# Reading the interface of a minibinder against UbiT

The starting design is a 78-residue minibinder with two helices, modelled against UbiT, a bacterial accessory factor in ubiquinone biosynthesis.

Target sequence: MPLLNGIDQRIPLPLKQLAAEAPLNRLFSDAIAEGEFNDFEGRRIRLEINGGQPGITLGYWAGRLRVLNGPGEATIRGSVGAFRTLAERKQDPDQLFFQRRLVIEGDTELGLALKNLLDSLDWHLRLRDFLKPW

Starting binder sequence: RRRRRRRREREERRRRRRRRRKIIVAAIYLAMSILIALVEILEALASGSGSAETIRRAVETLARAYKIAEEILREARQ

Computed backbone of the complex, before any changes:
């Protein structure tokens, strides 16, 4: 199916950079200045949708978060529904991984680190963390 | 005095690592939300049935993700 095979190529890199790279760097500018992303220097993590294989690849170098096309050292892949379910915090990442709606592929060490990072937040308790009183 | 300083330094390193983890997760979470919004909008446009509801939902999801990322960053500074 042409749509499934070419959809990532249909999203121009400048559009991905405008929609993602600029806002990420604006929002996380203080964290970047504090060195919070330095351990990711030169690493590439891809977020990818099944089927059409649209995605964005995240990197960090020269004091800037980068949005790229192309592969990552590790890839988080899932359906649009799986990513939406996680973004809306309707399920824990562990449940999505168990159901095979979300997978991490690629470099074993980076993949395990990503899984552990995602699991470090209790997605059901995140609202409590934001609403915690003073 | 030396023991109290080492304990305080260890506690600060743990707190910094926890803060860093939250920040990195917030960035990944926001990047995922942006990808979803881009895909949903472009699929709606490409199919020729671009429903206002689909686009509205994508924008709302993105706005919520920005708010959550901002709150994670605010909590990390405390």
């Amino acid at each position: 199916m042409p749509l499934l095979n070419g959809i990532d190529q249909r999203i121009p890199l400048p559009l991905k950079q405008l929609a993602a790279e600029a806002p990420l760097n604006r929002l996380f500018s203080d964290a970047i200045a504090e060195g919070e992303f330095n351990d990711f220097e030169g690493r590439r993590i891809r977020l990818e949708i099944n089927g059409g294989q649209p995605g964005i690849t995240l990197g960090y170098w020269a004091g800037r978060l980068r949005v790229l096309n192309g592969p990552g050292e590790a890839t988080i892949r899932g359906s649009v529904g799986a990513f939406r379910t996680l973004a809306e915090r309707k399920q824990d990442p562990d449940q999505l991984f168990f159901q095979r709606r979300l997978v991490i592929e690629g470099d074993t060490e980076l993949g395990l680190a990503l899984k552990n990072l995602l699991d470090s937040l209790d997605w059901h308790l995140r609202l409590r963390d934001f609403l915690k009183p003073w | 005095r030396r023991r109290r300083r080492r304990r305080r330094e260890r506690e600060e390193r743990r707190r910094r690592r926890r803060r860093r983890r939250k920040i990195i997760v917030a960035a990944i979470y926001l990047a995922m939300s942006i990808l979803i919004a881009l895909v949903e909008i472009l699929e709606a446009l490409a199919s020729g049935s671009g429903s206002a509801e689909t686009i509205r939902r994508a924008v709302e999801t993105l706005a919520r993700a920005y708010k959550i990322a901002e709150e994670i960053l605010r909590e990390a500074r405390q």

The binder's first helix lays a long hydrophobic stretch against the target's helices and strands, with salt bridges near both ends of that stretch. The second helix adds contacts around target Leu27 and Phe28. Nothing here was made or tested: all structures and binding effects are computed.

Each variant is compared with the reference, the best design up to that point.

## 1. Met32Ala

Binder Met32, in the first helix, rests against target Leu47, Phe83 and Leu86. Would Met32Ala disrupt binding?

Yes, binding is predicted to suffer. Alanine only grazes those residues and target Ala87. Its methyl group probably leaves empty the hydrophobic space that methionine fills.

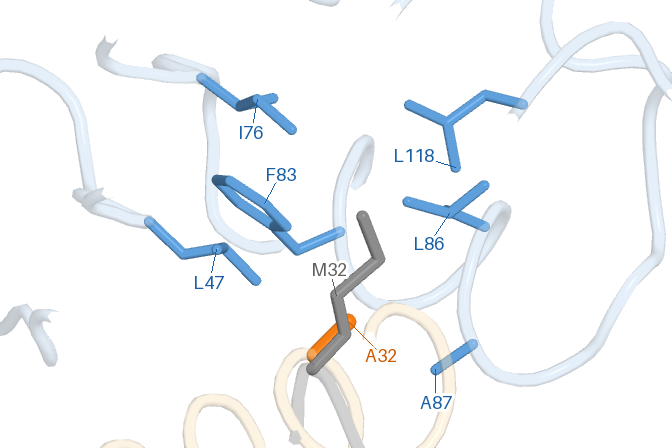
Met32Ala near target Leu47, Phe83 and Leu86, with the old side chain gray, the new one orange and target residues blue. The close-ups each come from a single predicted structure, whose polar contacts are dashed; only those that persist from model to model count as bonds in the text.

## 2. Ala31Ile

Binder Ala31, in the first helix, touches target Leu58. What is the outcome of Ala31Ile?

A predicted reduction in binding. Isoleucine reaches target Leu24 and Ile56 as well as Leu58, but binder Arg20, Ile24 and Leu38 lose contacts. A branched side chain may be too bulky here, shifting the helix.

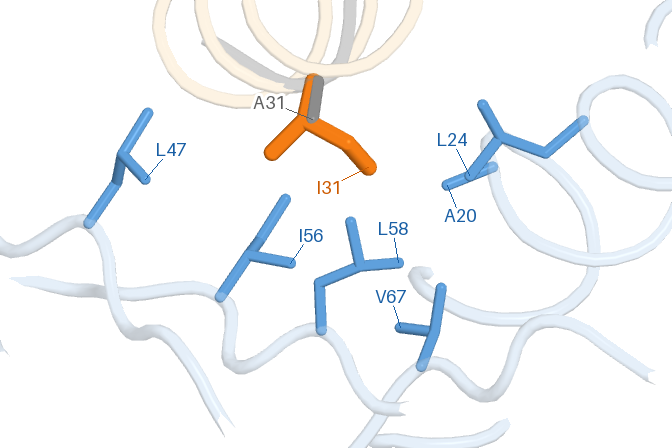
Ala31Ile with target Leu24, Ile56 and Leu58.

## 3. Tyr29Phe

Binder Tyr29, in the first helix, lies against target Ala87 and Trp123 and hydrogen-bonds to the Ala87 backbone. Does Tyr29Phe bind better than the reference?

No, predicted binding is on a par. Phenylalanine gives up the hydrogen bond but keeps both packing partners, suggesting that the hydroxyl contributes little.

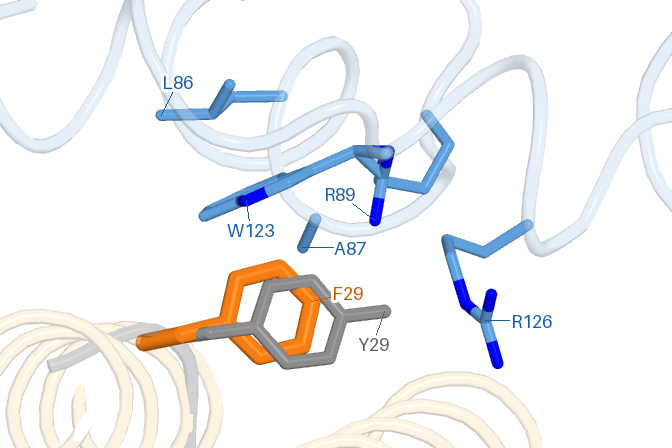
Tyr29Phe with target Ala87 and Trp123.

## 4. Ile24Leu

Binder Ile24, in the first helix, contacts target Phe37 and Phe40. Does the Ile24Leu variant retain less affinity than the reference?

No, it is predicted to hold more, and it becomes the reference. Leucine keeps only the Phe40 contact. Binder Arg20 gains a hydrogen bond to the backbone of target Gly35, and binder Arg19 and Met32 gain packing, while some other contacts lapse. Leucine branches farther from the backbone and suits helices better, which may let this segment settle more comfortably.

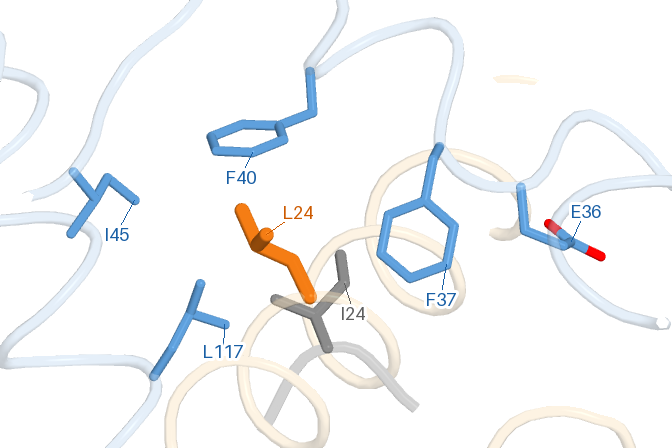
Ile24Leu with target Phe37 and Phe40.

## 5. Leu73Val

Binder Leu73, in the second helix, sits against target Leu27 and Phe28. What does Leu73Val do to the strength of the complex?

Nothing notable, by prediction, so leucine stays. The shorter valine loses Leu27 but still reaches Phe28, which appears to be enough.

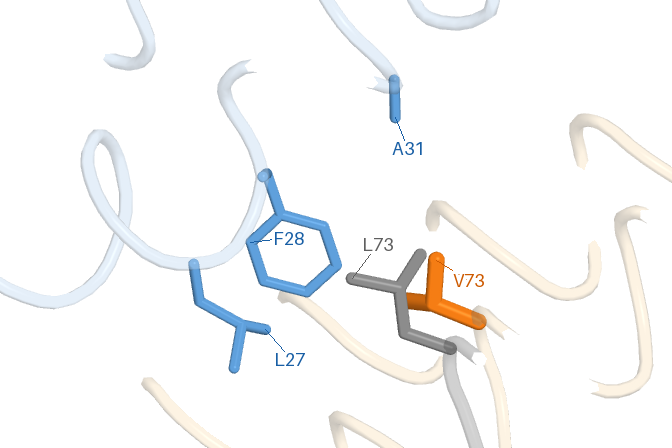
Leu73Val with target Leu27 and Phe28.

## 6. Ile28Ala

In the reference, binder Ile28 of the first helix meets Ile45 on a target strand. Does Ile28Ala improve complementarity?

No, modelled binding worsens. Alanine loses Ile45 and merely brushes target Leu118, probably leaving a hydrophobic gap. Farther off, the hydrogen bond from binder Thr61 to target Glu88 disappears.

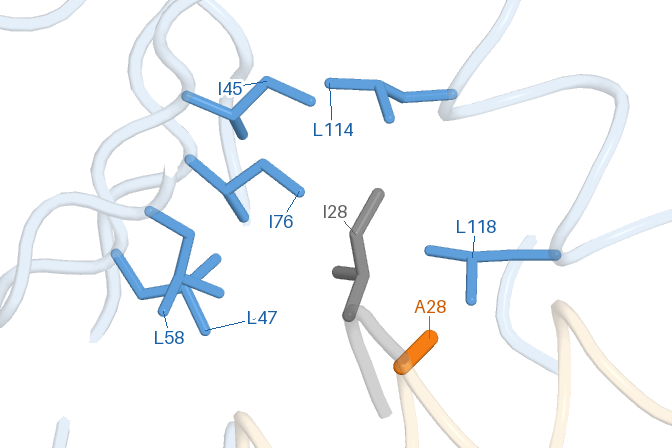
Ile28Ala with target Ile45 and Leu118.

## 7. Ile28Phe

Would Ile28Phe, replacing the same binder isoleucine that contacts target Ile45, disrupt binding?

Yes, weaker binding is predicted. The ring meets target Leu47, Ile76 and Leu118 instead, and binder Arg20 loses its hydrogen bond to target Gly35. Since alanine also does worse, this site seems to suit a medium-sized hydrophobic side chain.

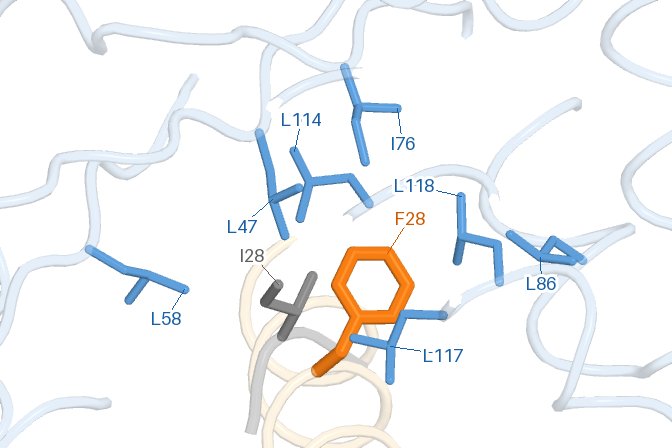
Ile28Phe with target Leu47, Ile76 and Leu118.

## 8. Ile34Met

Binder Ile34, in the first helix, covers target Ala19 and Ala20. How does binding respond to Ile34Met?

It is predicted to fall. Methionine keeps Ala20 but leaves Ala19 for target Pro23 and Leu24, and the bond between binder Thr61 and target Glu88 is lost. Compact isoleucine may fit the flat alanine patch better than a long, flexible chain.

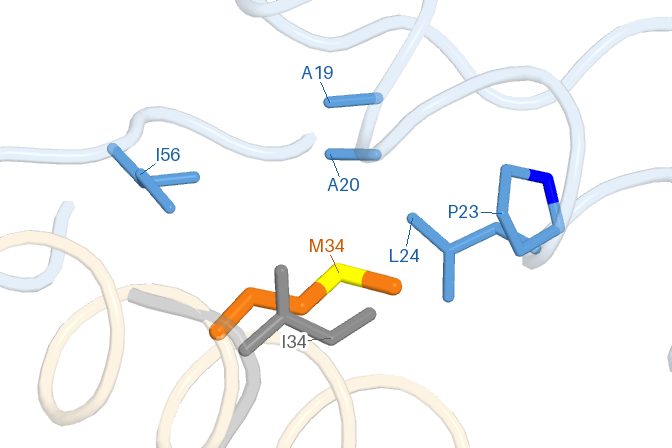
Ile34Met with target Ala19, Ala20, Pro23 and Leu24.

## 9. Arg19Glu

Binder Arg19, in the first helix, lies along target Glu36 and forms a salt bridge with it. Has binding improved in the Arg19Glu variant?

No, predicted binding declines sharply. Glutamate still touches Glu36, but brings negative charge close to both that residue and target Glu34. Binder Arg20 also loses its backbone hydrogen bond. Trading attraction for repulsion is the likely cause.

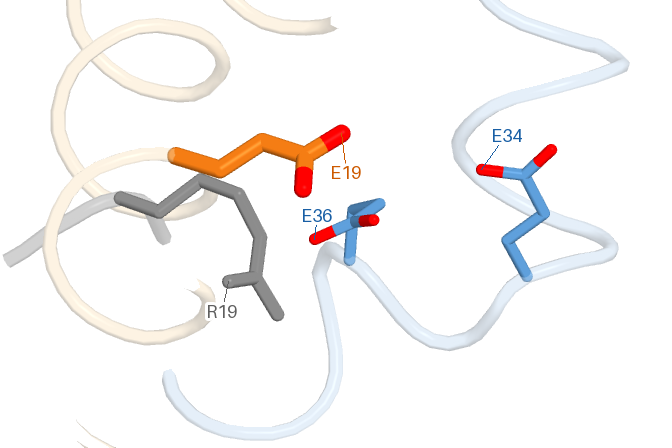
Arg19Glu with target Glu34 and Glu36.

## 10. Leu35Met

Binder Leu35, in the first helix, nestles among target Leu47, Ile49, Pro54, Gly55 and Ile56. Does Leu35Met retain less affinity than the reference?

No, its computed affinity is about the same, and leucine is kept. Methionine exchanges Ile49 and Pro54 for target Phe83 while holding the rest. This broad patch seems to accept either of these similarly sized hydrophobic residues.

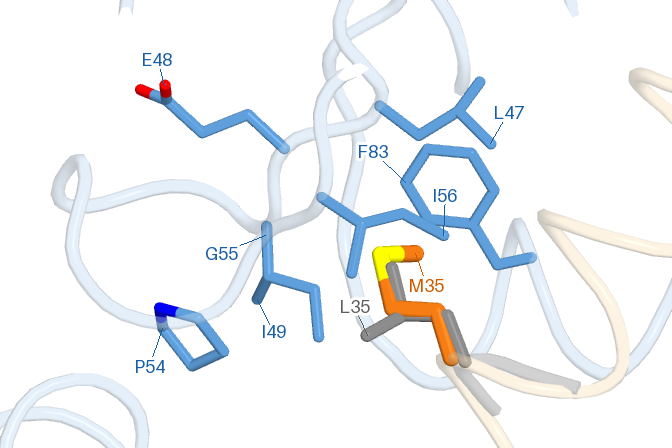
Leu35Met with target Leu47, Gly55, Ile56 and Phe83.

## 11. Ile23Phe

Binder Ile23, in the first helix, contacts target Phe28, Glu36 and Phe37. What does Ile23Phe do to the strength of the complex?

The prediction is that it weakens it. Phenylalanine keeps those partners and adds target Ala31, but binder Tyr29 loses its hydrogen bond and binder Arg77 its salt bridge to target Glu34. The larger ring may nudge the binder out of place.

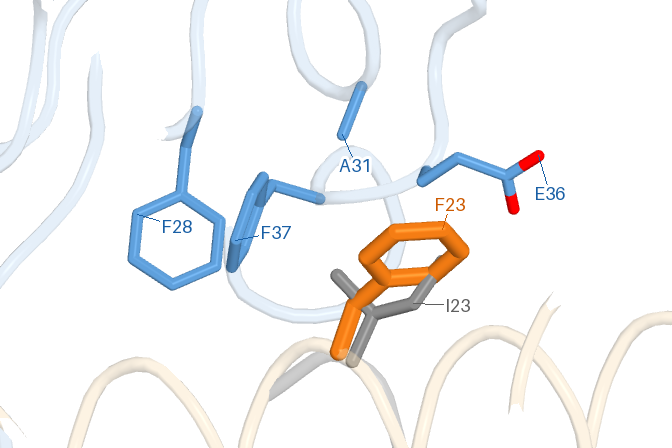
Ile23Phe with target Phe28, Ala31, Glu36 and Phe37.

## 12. Leu73Trp

Does Leu73Trp, at the second-helix leucine that meets target Leu27 and Phe28, improve complementarity?

No, binding is expected to worsen. Tryptophan leaves both partners for target Asp30 and Ala31. Valine keeps Phe28 and is tolerated, so the likely problem is a ring too large to stay on that hydrophobic spot.

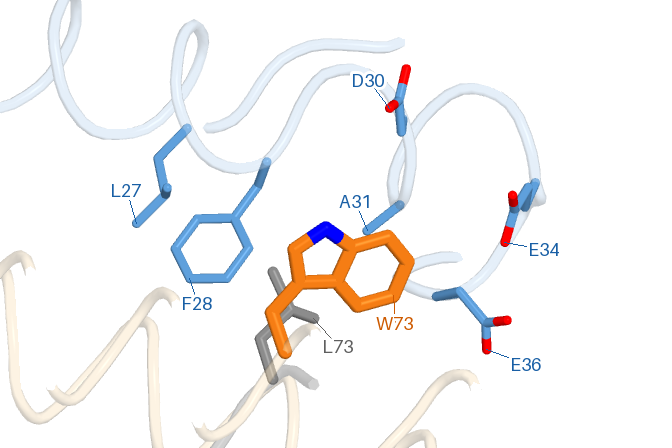
Leu73Trp with target Leu27, Phe28, Asp30 and Ala31.

## 13. Arg77Tyr

In the reference, binder Arg77, near the end of the second helix, forms a salt bridge with target Glu34. Would Arg77Tyr disrupt binding?

Yes, the model predicts weaker binding. Tyrosine rests against Glu34 and hydrogen-bonds to it, but a neutral hydroxyl probably cannot replace a positive charge on this acidic surface.

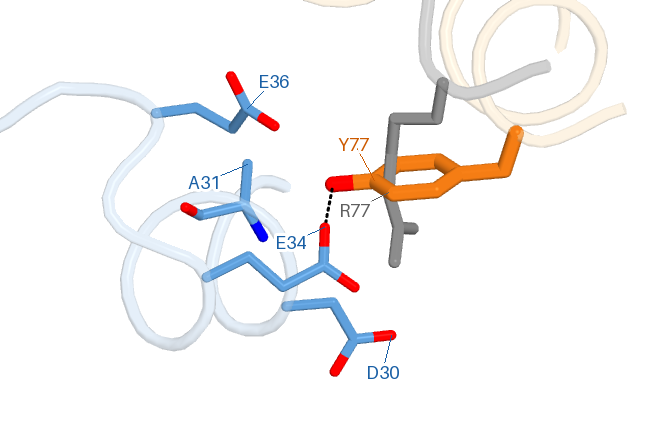
Arg77Tyr with target Asp30, Glu34 and Glu36.

## 14. Ala69Lys

Binder Ala69, in the second helix, makes only glancing contact with target Leu27. What is the outcome of Ala69Lys?

A large predicted reduction in binding. Lysine reaches target Phe28, while binder Glu70 loses target Leu27 and binder Thr61 loses its hydrogen bond. A long, charged side chain probably crowds this hydrophobic spot and displaces the helix.

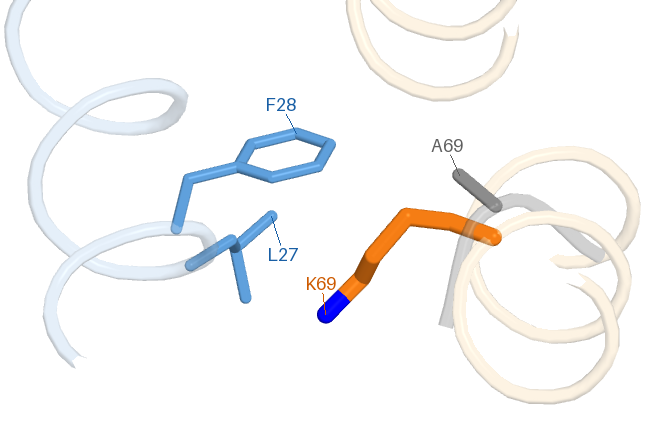
Ala69Lys with target Leu27 and Phe28.

## 15. Ile36Val

In the reference, binder Ile36 of the first helix leans on target Phe83 and Arg84. Does Ile36Val bind better?

Yes, predicted binding improves, and this variant becomes the reference. Valine keeps both partners, and a distant salt bridge forms between binder Glu75 and target Arg128. The slightly smaller side chain may ease the fit, though the local contacts do not explain the gain.

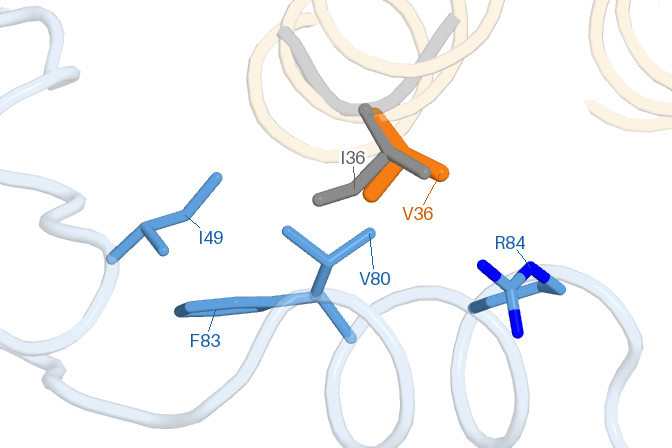
Ile36Val with target Phe83 and Arg84.

## 16. Met32Ala

In the new reference, binder Met32 contacts target Phe83, Leu86 and Ala87. Does Met32Ala retain less affinity in this setting?

Yes, it is predicted to retain less. Alanine holds only Phe83. As in the first variant, the likely cost is unfilled hydrophobic space.

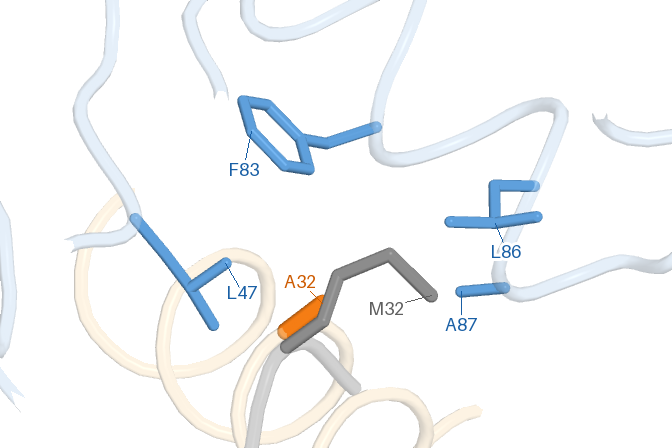
Met32Ala with target Phe83, Leu86 and Ala87.

## The final design

The best design overall is Ile24Leu + Ile36Val. It is predicted to bind far better than the starting design, and its interface is modelled with confidence.

Final binder sequence: RRRRRRRREREERRRRRRRRRKILVAAIYLAMSILVALVEILEALASGSGSAETIRRAVETLARAYKIAEEILREARQ

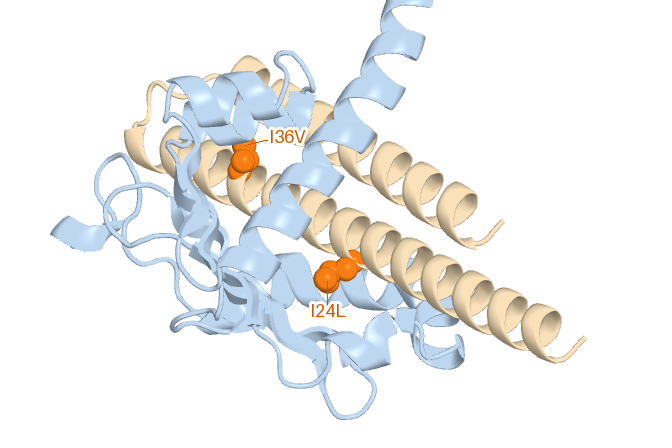
The final complex, with the target pale blue, the binder pale orange and the side chains that differ from the start as orange spheres.

## What this target wants from a binder

The predictions favor a first helix whose hydrophobic side chains are closely matched in size to the target. On the binder, that means Leu24 against target Phe40, Met32 against target Phe83 and Leu86, and Val36 against target Phe83 and Arg84. Isoleucine is preferred to the alternatives tried at binder positions 23, 28 and 34, and alanine to isoleucine at 31. There is some freedom at binder positions 29 (tyrosine or phenylalanine) and 35 (leucine or methionine).

On the second helix, the predictions favor a small Ala69 and leucine or valine at 73, facing target Leu27 and Phe28. They also favor positive charge at binder positions 19 and 77, opposite target Glu36 and Glu34.

The changes most strongly disfavored are negative charge at binder position 19 and lysine at 69. The predictions also argue against shrinking binder residues 28 or 32 to alanine, and against aromatic rings at 23, 28, 73 or 77. Touching more target residues does not by itself improve predicted binding: both retained substitutions are subtle changes in shape or size.